# Mutating a helical minibinder against the toxin RelE

A phenylalanine on a β-strand, flanked by helices, is the most distinctive residue of this site on RelE, an addiction module toxin from the Bacteroidota/Chlorobiota group. An 86-residue minibinder was mutated against it in rounds, each starting from the running best. Every structure and binding outcome described here was computed, not measured.

Target sequence: MGHGRKPLYFHPSCEKDYKALSDDVQADAGYNLDLVQQGKAPEVSFGPLHSLGSGVMELRLDEDTDTYRVVYVAKFSEAVFVLDAFKKKSPTGSRFPKNITERIRQRYEQARRMNEQLSK

Starting binder: MVSEKELKELEKILRKIAEENWDESKGGYSDDFPARLAKAAQEKFGLSDNDFEELWFALSVLQKRGKSAEEMIKFAARFVKRKLNQ

Predicted complex (target, then binder):
Amino acid sequence: MGHGRKPLYFHPSCEKDYKALSDDVQADAGYNLDLVQQGKAPEVSFGPLHSLGSGVMELRLDEDTDTYRVVYVAKFSEAVFVLDAFKKKSPTGSRFPKNITERIRQRYEQARRMNEQLSK
Amino acid sequence: MVSEKELKELEKILRKIAEENWDESKGGYSDDFPARLAKAAQEKFGLSDNDFEELWFALSVLQKRGKSAEEMIKFAARFVKRKLNQ
């Protein structure tokens, strides 16, 4: 049973931020999130954010001189949840600001509890 | 602690919101319907902002899964019961 496509749910605050990204960034992120929904690896740069929650991942997207992050969790049984989408302000190698990491952790816990409710 | 009477009062409030939030031109509820339900629960029971956001997220998912307003309302009542009776 490793076959199939999970639904994709955005945190409602994140959905607003995602829709504010350029069409090209949204299309690039959407294509890669669709791969994740199928259980496949993204084709763009990606990696784990372990300190924000077990299975929290980021997509790393570029457009011109700007860089973007789409933060998601795909390990849950019922869905892929998108927790945040934002333009990264800092140079390469910088950690996220504390307000961003705190909201991602909160949204991760919300998604985890949601997934538990959906599996009942 | 929250009583069953208080939970039934919440459900009545939420049903009134559902009646007011029905969009005839779309044949459905507005995109902000989950937020309106979560806000009403927050205001009635003094839920933290984090609990409000969690309920809002859950109701948003239920709406996207095609759950009825009644199913969403019952979920909100159970959510409040669980959070306040811990």
């Amino acid at each position: 049973m490793g076959h199939g496509r999970k639904p994709l749910y955005f945190h409602p605050s994140c959905e607003k931020d995602y829709k504010a990204l350029s069409d090209d960034v949204q299309a690039d992120a959407g294509y890669n999130l669709d791969l994740v929904q199928q259980g496949k690896a993204p084709e763009v740069s990606f990696g784990p954010l372990h300190s924000l929650g077990s299975g929290v991942m980021e997509l790393r997207l570029d457009e011109d001189t700007d860089t973007y992050r789409v933060v998601y969790v795909a390990k849950f049984s019922e869905a892929v949840f998108v927790l945040d989408a934002f333009k990264k302000k800092s140079p390469t190698g910088s950690r996220f600001p504390k307000n961003i990491t705190e909201r991602i952790r909160q949204r991760y816990e919300q998604a985890r509890r949601m997934n538990e409710q959906l599996s009942k | 602690m929250v009583s069953e009477k208080e939970l039934k009062e919440l459900e009545k409030i939420l049903r009134k919101i559902a009646e007011e939030n029905w969009d005839e031109s779309k044949g459905g509820y507005s995109d902000d319907f989950p937020a309106r339900l979560a806000k009403a629960a927050q205001e009635k029971f003094g839920l933290s902002d984090n609990d409000f956001e969690e309920l809002w997220f859950a109701l948003s998912v239920l709406q996207k899964r095609g759950k009825s307003a009644e199913e969403m309302i019952k979920f909100a009542a159970r959510f409040v019961k669980r959070k306040l009776n811990q």

The site comprised target strand residues Y9 and F81, loop residue H11, a helix bearing P12, S13 and E15, and another bearing Q110, A111, R113, M114, Q117 and L118. The binder faced it with helices 3 (including positions 50–65) and 4 (including 75–83). All mutations below are in the binder.

## Round 1

Judged against the running best, E54H, F57T and K83E conferred greatly diminished predicted binding. Binder F57 had rested on target H11, P12, F81, Q110, A111 and M114, and E54 had formed a salt bridge with target R113. The variant could not be placed reliably. Losing the ring and the salt bridge probably outweighed any relief from removing K83's positive charge near R113.

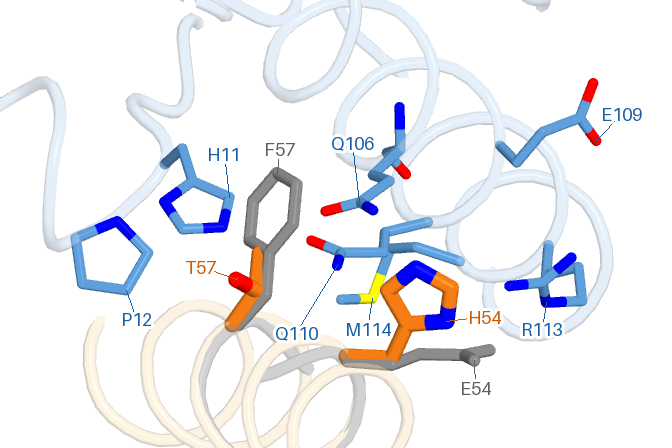
F57T and E54H overlaid on the earlier pose near H11, P12, Q110 and R113, with old side chains gray, new ones orange and target residues blue. Throughout, dashed lines are the polar contacts of just the one model drawn; some don't hold up in repeat predictions, and the text doesn't count them.

## Round 2

E54Q, F57L and K64N were predicted to be highly unfavorable for binding, and no dependable pose emerged. Leucine kept position 57 hydrophobic, but neutral amides could not reproduce the salt bridges from binder E54 and K64 to target R113 and E15. The individual effects could not be separated.

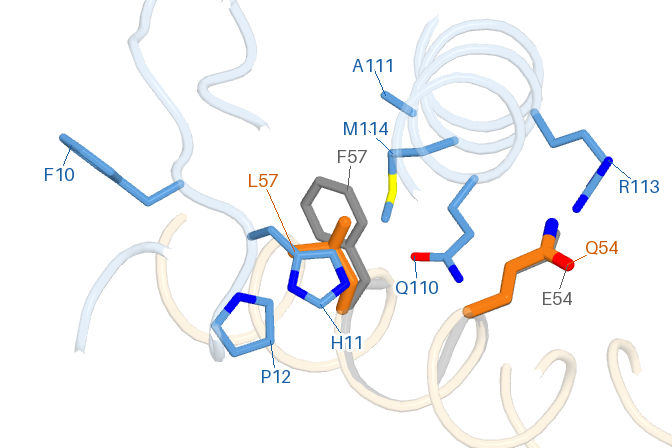
F57L and E54Q overlaid on the earlier pose near H11, P12, Q110 and R113.

## Round 3

Owing to E53F, E54P and A58K, the modelled complex weakened sharply, leaving its arrangement uncertain. Phenylalanine could not replace binder E53's hydrogen bond to target Q110. Proline removed the charge facing R113 and may have distorted helix 3, while lysine added bulk where A58 had grazed target M114.

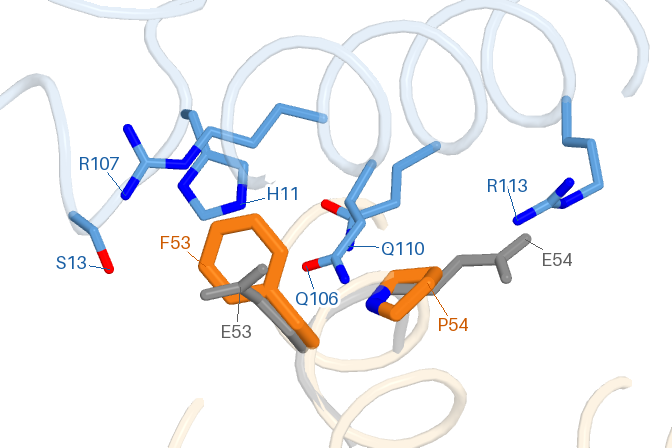
E53F and E54P overlaid on the earlier pose near H11, Q110 and R113.

## Round 4

Once Y29N, A58G and Q86P were introduced, the predicted interaction strengthened, and all were carried forward. Loop positions 29 and 86 made no lasting target contact, and G58 brushed target M114 much as alanine had. These contacts did not explain the gain.

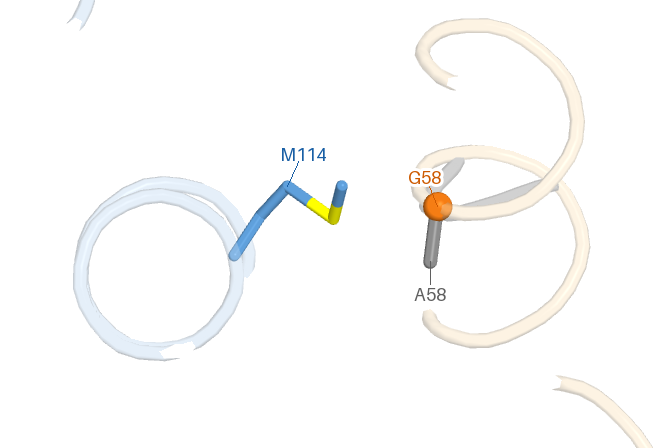
A58G beside target M114.

## Round 5

Judged against the running best, F57I and V61Y conferred much poorer predicted binding, with no reliable pose. Binder F57 had occupied the patch around target F81, and V61 had lain against Y9, M114 and L118. Isoleucine's branching near the backbone may have fitted poorly, or tyrosine may have been too large.

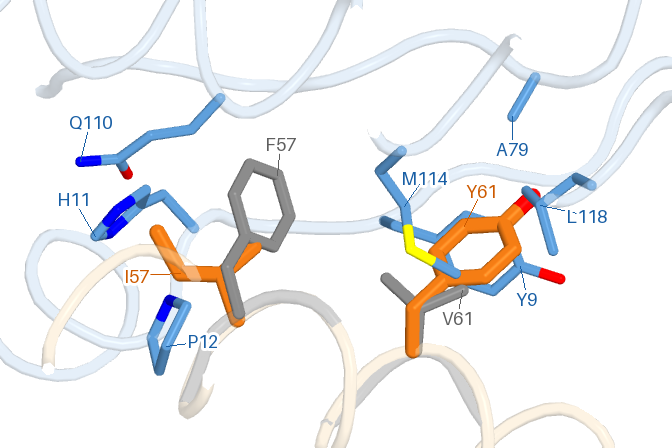
F57I and V61Y overlaid on the earlier pose near Y9, H11, P12, M114 and L118.

## Round 6

A35K and R82M were favorable for predicted binding and joined the running best. Position 35, in helix 2, stayed clear of the target, and methionine gave up R82's faint contact with target Q117. The contacts offered no clear reason for the improvement.

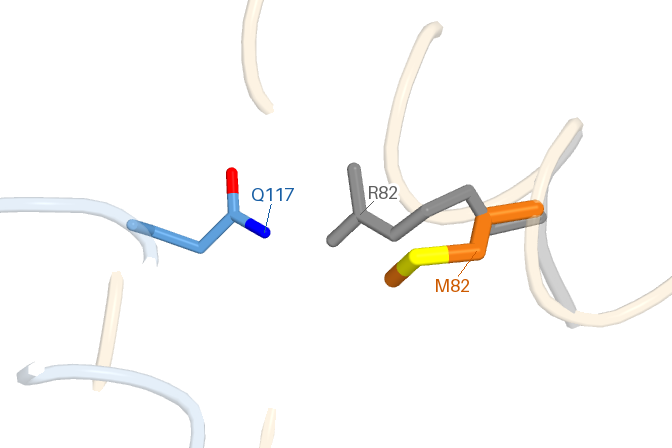
R82M near target Q117.

## Round 7

Owing to F75L and F79L, the modelled complex weakened, and the pair was dropped. Binder L75 still leaned on target Q117, position 79 remained out of contact, and binder R78 gained a hydrogen bond to Q117. Shrinking both rings may have altered how helix 4 sat in this design, but no lost contact accounted for the decline.

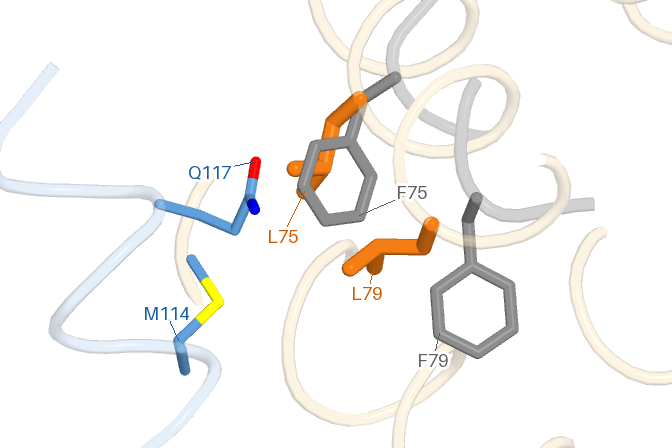
F75L and F79L near target M114 and Q117.

## Round 8

Once K8E, L59G and F75L were introduced, the predicted interaction persisted essentially unaltered, so the running best stood. Positions 8 and 59 did not engage the target. Position 75 withdrew from target Q117, and binder E54 stopped packing against R113, suggesting that these contacts were dispensable here or that their loss was offset.

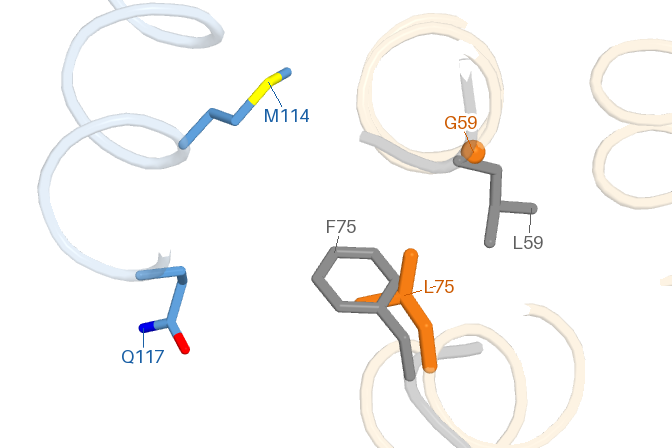
F75L and L59G, with target M114 and Q117.

## Round 9

Judged against the running best, F57L and F75L conferred improved predicted binding, and both were kept. Binder L57 preserved the ring's contacts with target H11, P12, F81, Q110 and A111, while position 75 moved from Q117 to M114. Binder L62, F79 and M82 now reached target L118, M114 and Q117, respectively, as V61 left M114 and R65 left L118.

The smaller side chains may have let both helices settle against the target. In hindsight, round 2's decline more likely arose from E54Q or K64N, although the background differed.

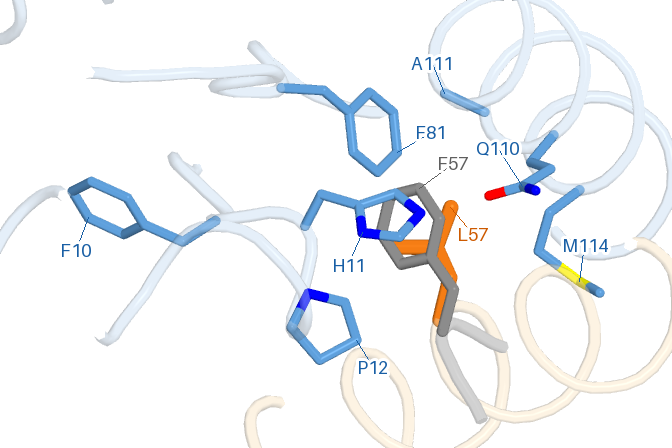
F57L among target H11, P12, F81, Q110, A111 and M114.

## Round 10

K12E and L57F were unfavorable for predicted binding and were discarded. Position 12, in helix 1, lay outside the interface. The restored ring reached target M114, and binder V61 and R65 regained their earlier packing, but E54, L62 and F79 lost theirs against target R113, L118 and M114. The ring appeared to undo part of round 9's rearrangement.

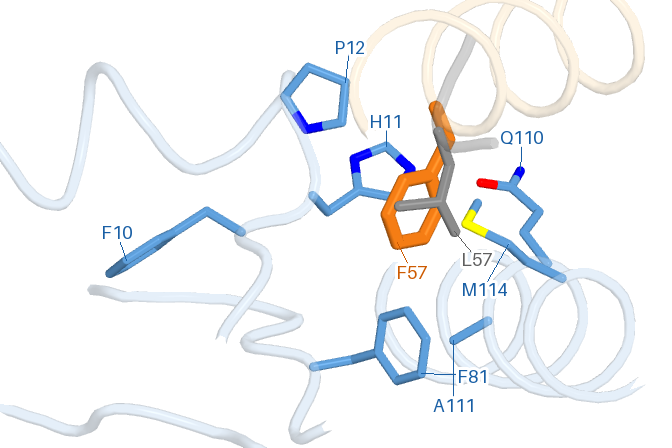
L57F beside target H11, P12, F81 and M114.

## Round 11

Owing to D31E and L57F, the modelled complex weakened. Binder E31, in a loop, only skimmed target K19. F57 and V61 again met target M114, while binder L62, F79 and M82 lost their packing on the target. A similar decline with a different accompanying mutation pointed toward phenylalanine as the cause.

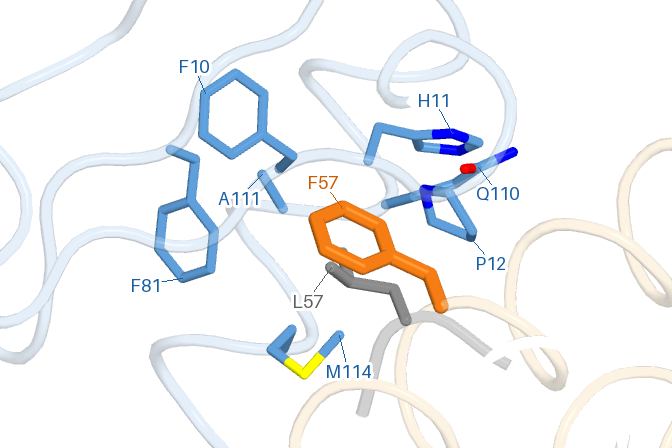
L57F with target F81, Q110, A111 and M114.

## Round 12

Once L57F and K83M were introduced, the predicted interaction weakened greatly, and L57 was retained. Methionine removed the positive charge near target R113, and F57 touched the same residues as leucine. However, binder E53 lost its hydrogen bond to target Q110, and E54 and L62 lost packing on R113 and L118. The missing hydrogen bond may have deepened the decline.

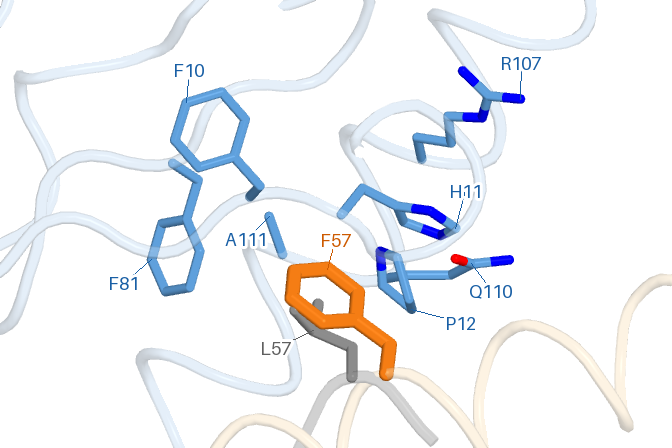
L57F near target H11, P12, F81 and Q110.

## Round 13

Judged against the running best, E53Q, E54Y and V61G conferred severely diminished predicted binding, and the pose became uncertain. Glutamine could in principle still hydrogen-bond to target Q110. Tyrosine, however, could not form a salt bridge with R113, and glycine left no side chain to cover target Y9 and L118.

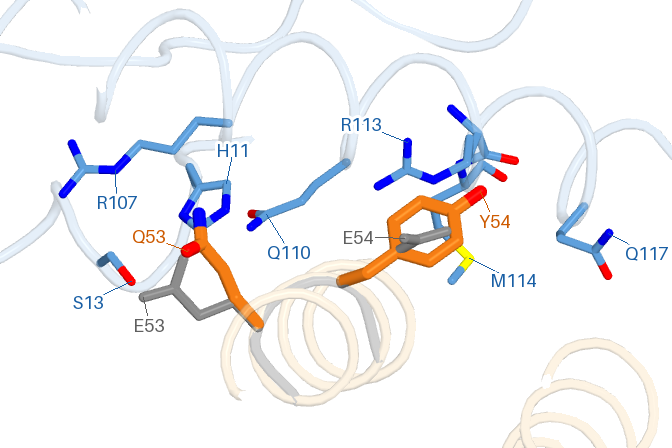
E54Y and E53Q overlaid on the earlier pose near H11, Q110 and R113.

## Round 14

E53K and V61K were predicted to be strongly unfavorable for binding, again without a trustworthy pose. One lysine reversed the charge of the group bonded to target Q110, and the other put a charge against Y9 and L118. Either could have been costly, since lysine cannot accept hydrogen bonds as glutamate does and resists burial.

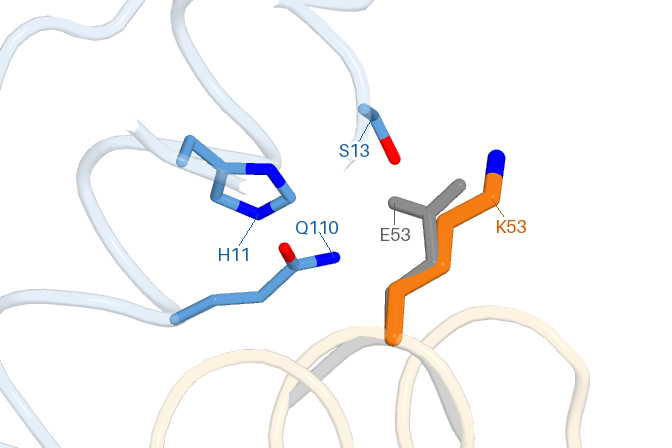
E53K overlaid on the earlier pose near H11, S13 and Q110.

## Round 15

Owing to W56D, L57F and M82K, the modelled complex weakened substantially. Binder W56 had covered target P12 and S13, whereas aspartate reached only P12, and K82 scarcely met Q117. With F57 back against target M114, binder L62 and F79 lost their contacts. Trading tryptophan's broad face for a small acid probably compounded the cost of phenylalanine.

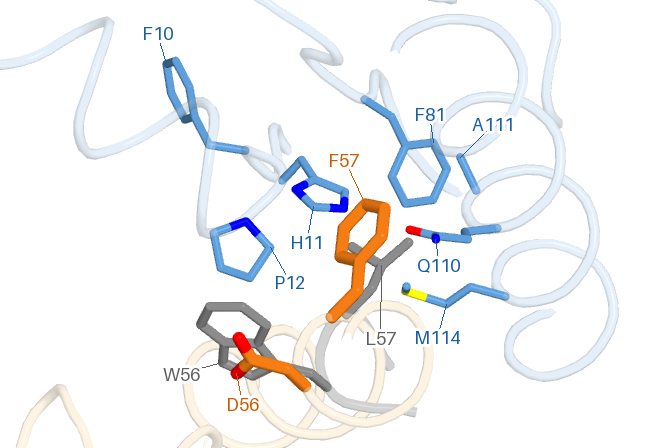
L57F and W56D near target H11, P12, F81 and M114.

## Round 16

Once L59G and F79L were introduced, the predicted interaction strengthened, and both were adopted. Position 59 remained off the interface, while position 79 shifted from target M114 to Q117. Binder N50 gained a backbone hydrogen bond to target Q110, and V61 and R65 returned to M114 and L118, although L62 and M82 disengaged.

F79L had been part of a decline in round 7, so its effect may have depended on L57 or G59. This round also suggested that the L62 contact, repeatedly lost with F57, was not essential.

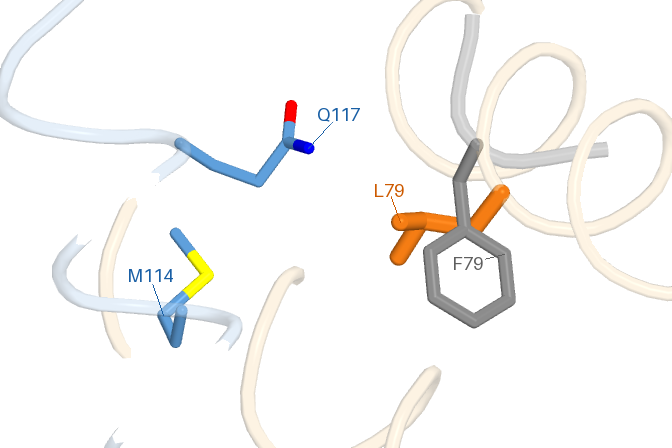
F79L beside target M114 and Q117.

## The final design and what the target favors

Round 16 gave the best design overall, with a confidently modelled interface and far better predicted binding than the start. It carried Y29N, A35K, F57L, A58G, L59G, F75L, F79L, R82M and Q86P.

Final binder: MVSEKELKELEKILRKIAEENWDESKGGNSDDFPKRLAKAAQEKFGLSDNDFEELWLGGSVLQKRGKSAEEMIKLAARLVKMKLNP

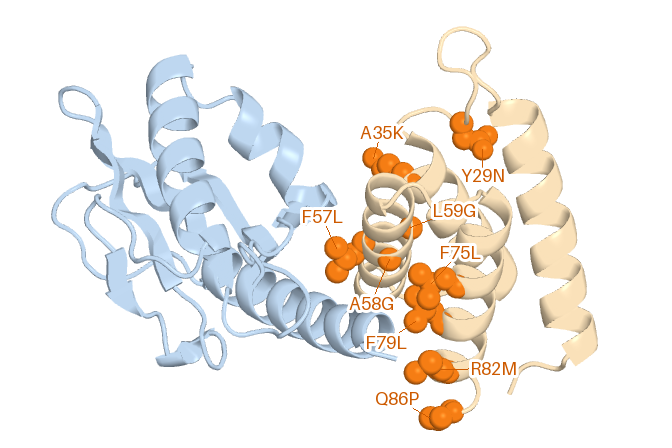
The final complex, with the target pale blue, the binder pale orange and side chains differing from the start as orange spheres.

The predictions favored a hydrophobic center on binder helix 3. Leucine at 57 suited the patch formed by target H11, P12, F81, Q110 and A111, apparently better than phenylalanine once L75 was present. Beside it, compact V61 covered target Y9, M114 and L118, and broad W56 covered P12 and S13.

Around this center, the models favored polar partners: binder N50 and E53 hydrogen-bonding to target Q110, acidic E54 pairing with R113, and K64 and R65 meeting Y9. On helix 4, R78 and L79 engaged target Q117, although the value of leucine at 75 and 79 seemed to depend on context.

Because mutations always came in groups, the cautions are inferences. The predictions argued against replacing either glutamate at 53 and 54, using threonine or isoleucine at 57, placing aspartate at 56, or making 61 bulky, charged or as small as glycine. Neither variant that removed K83's charge near target R113 improved predicted binding.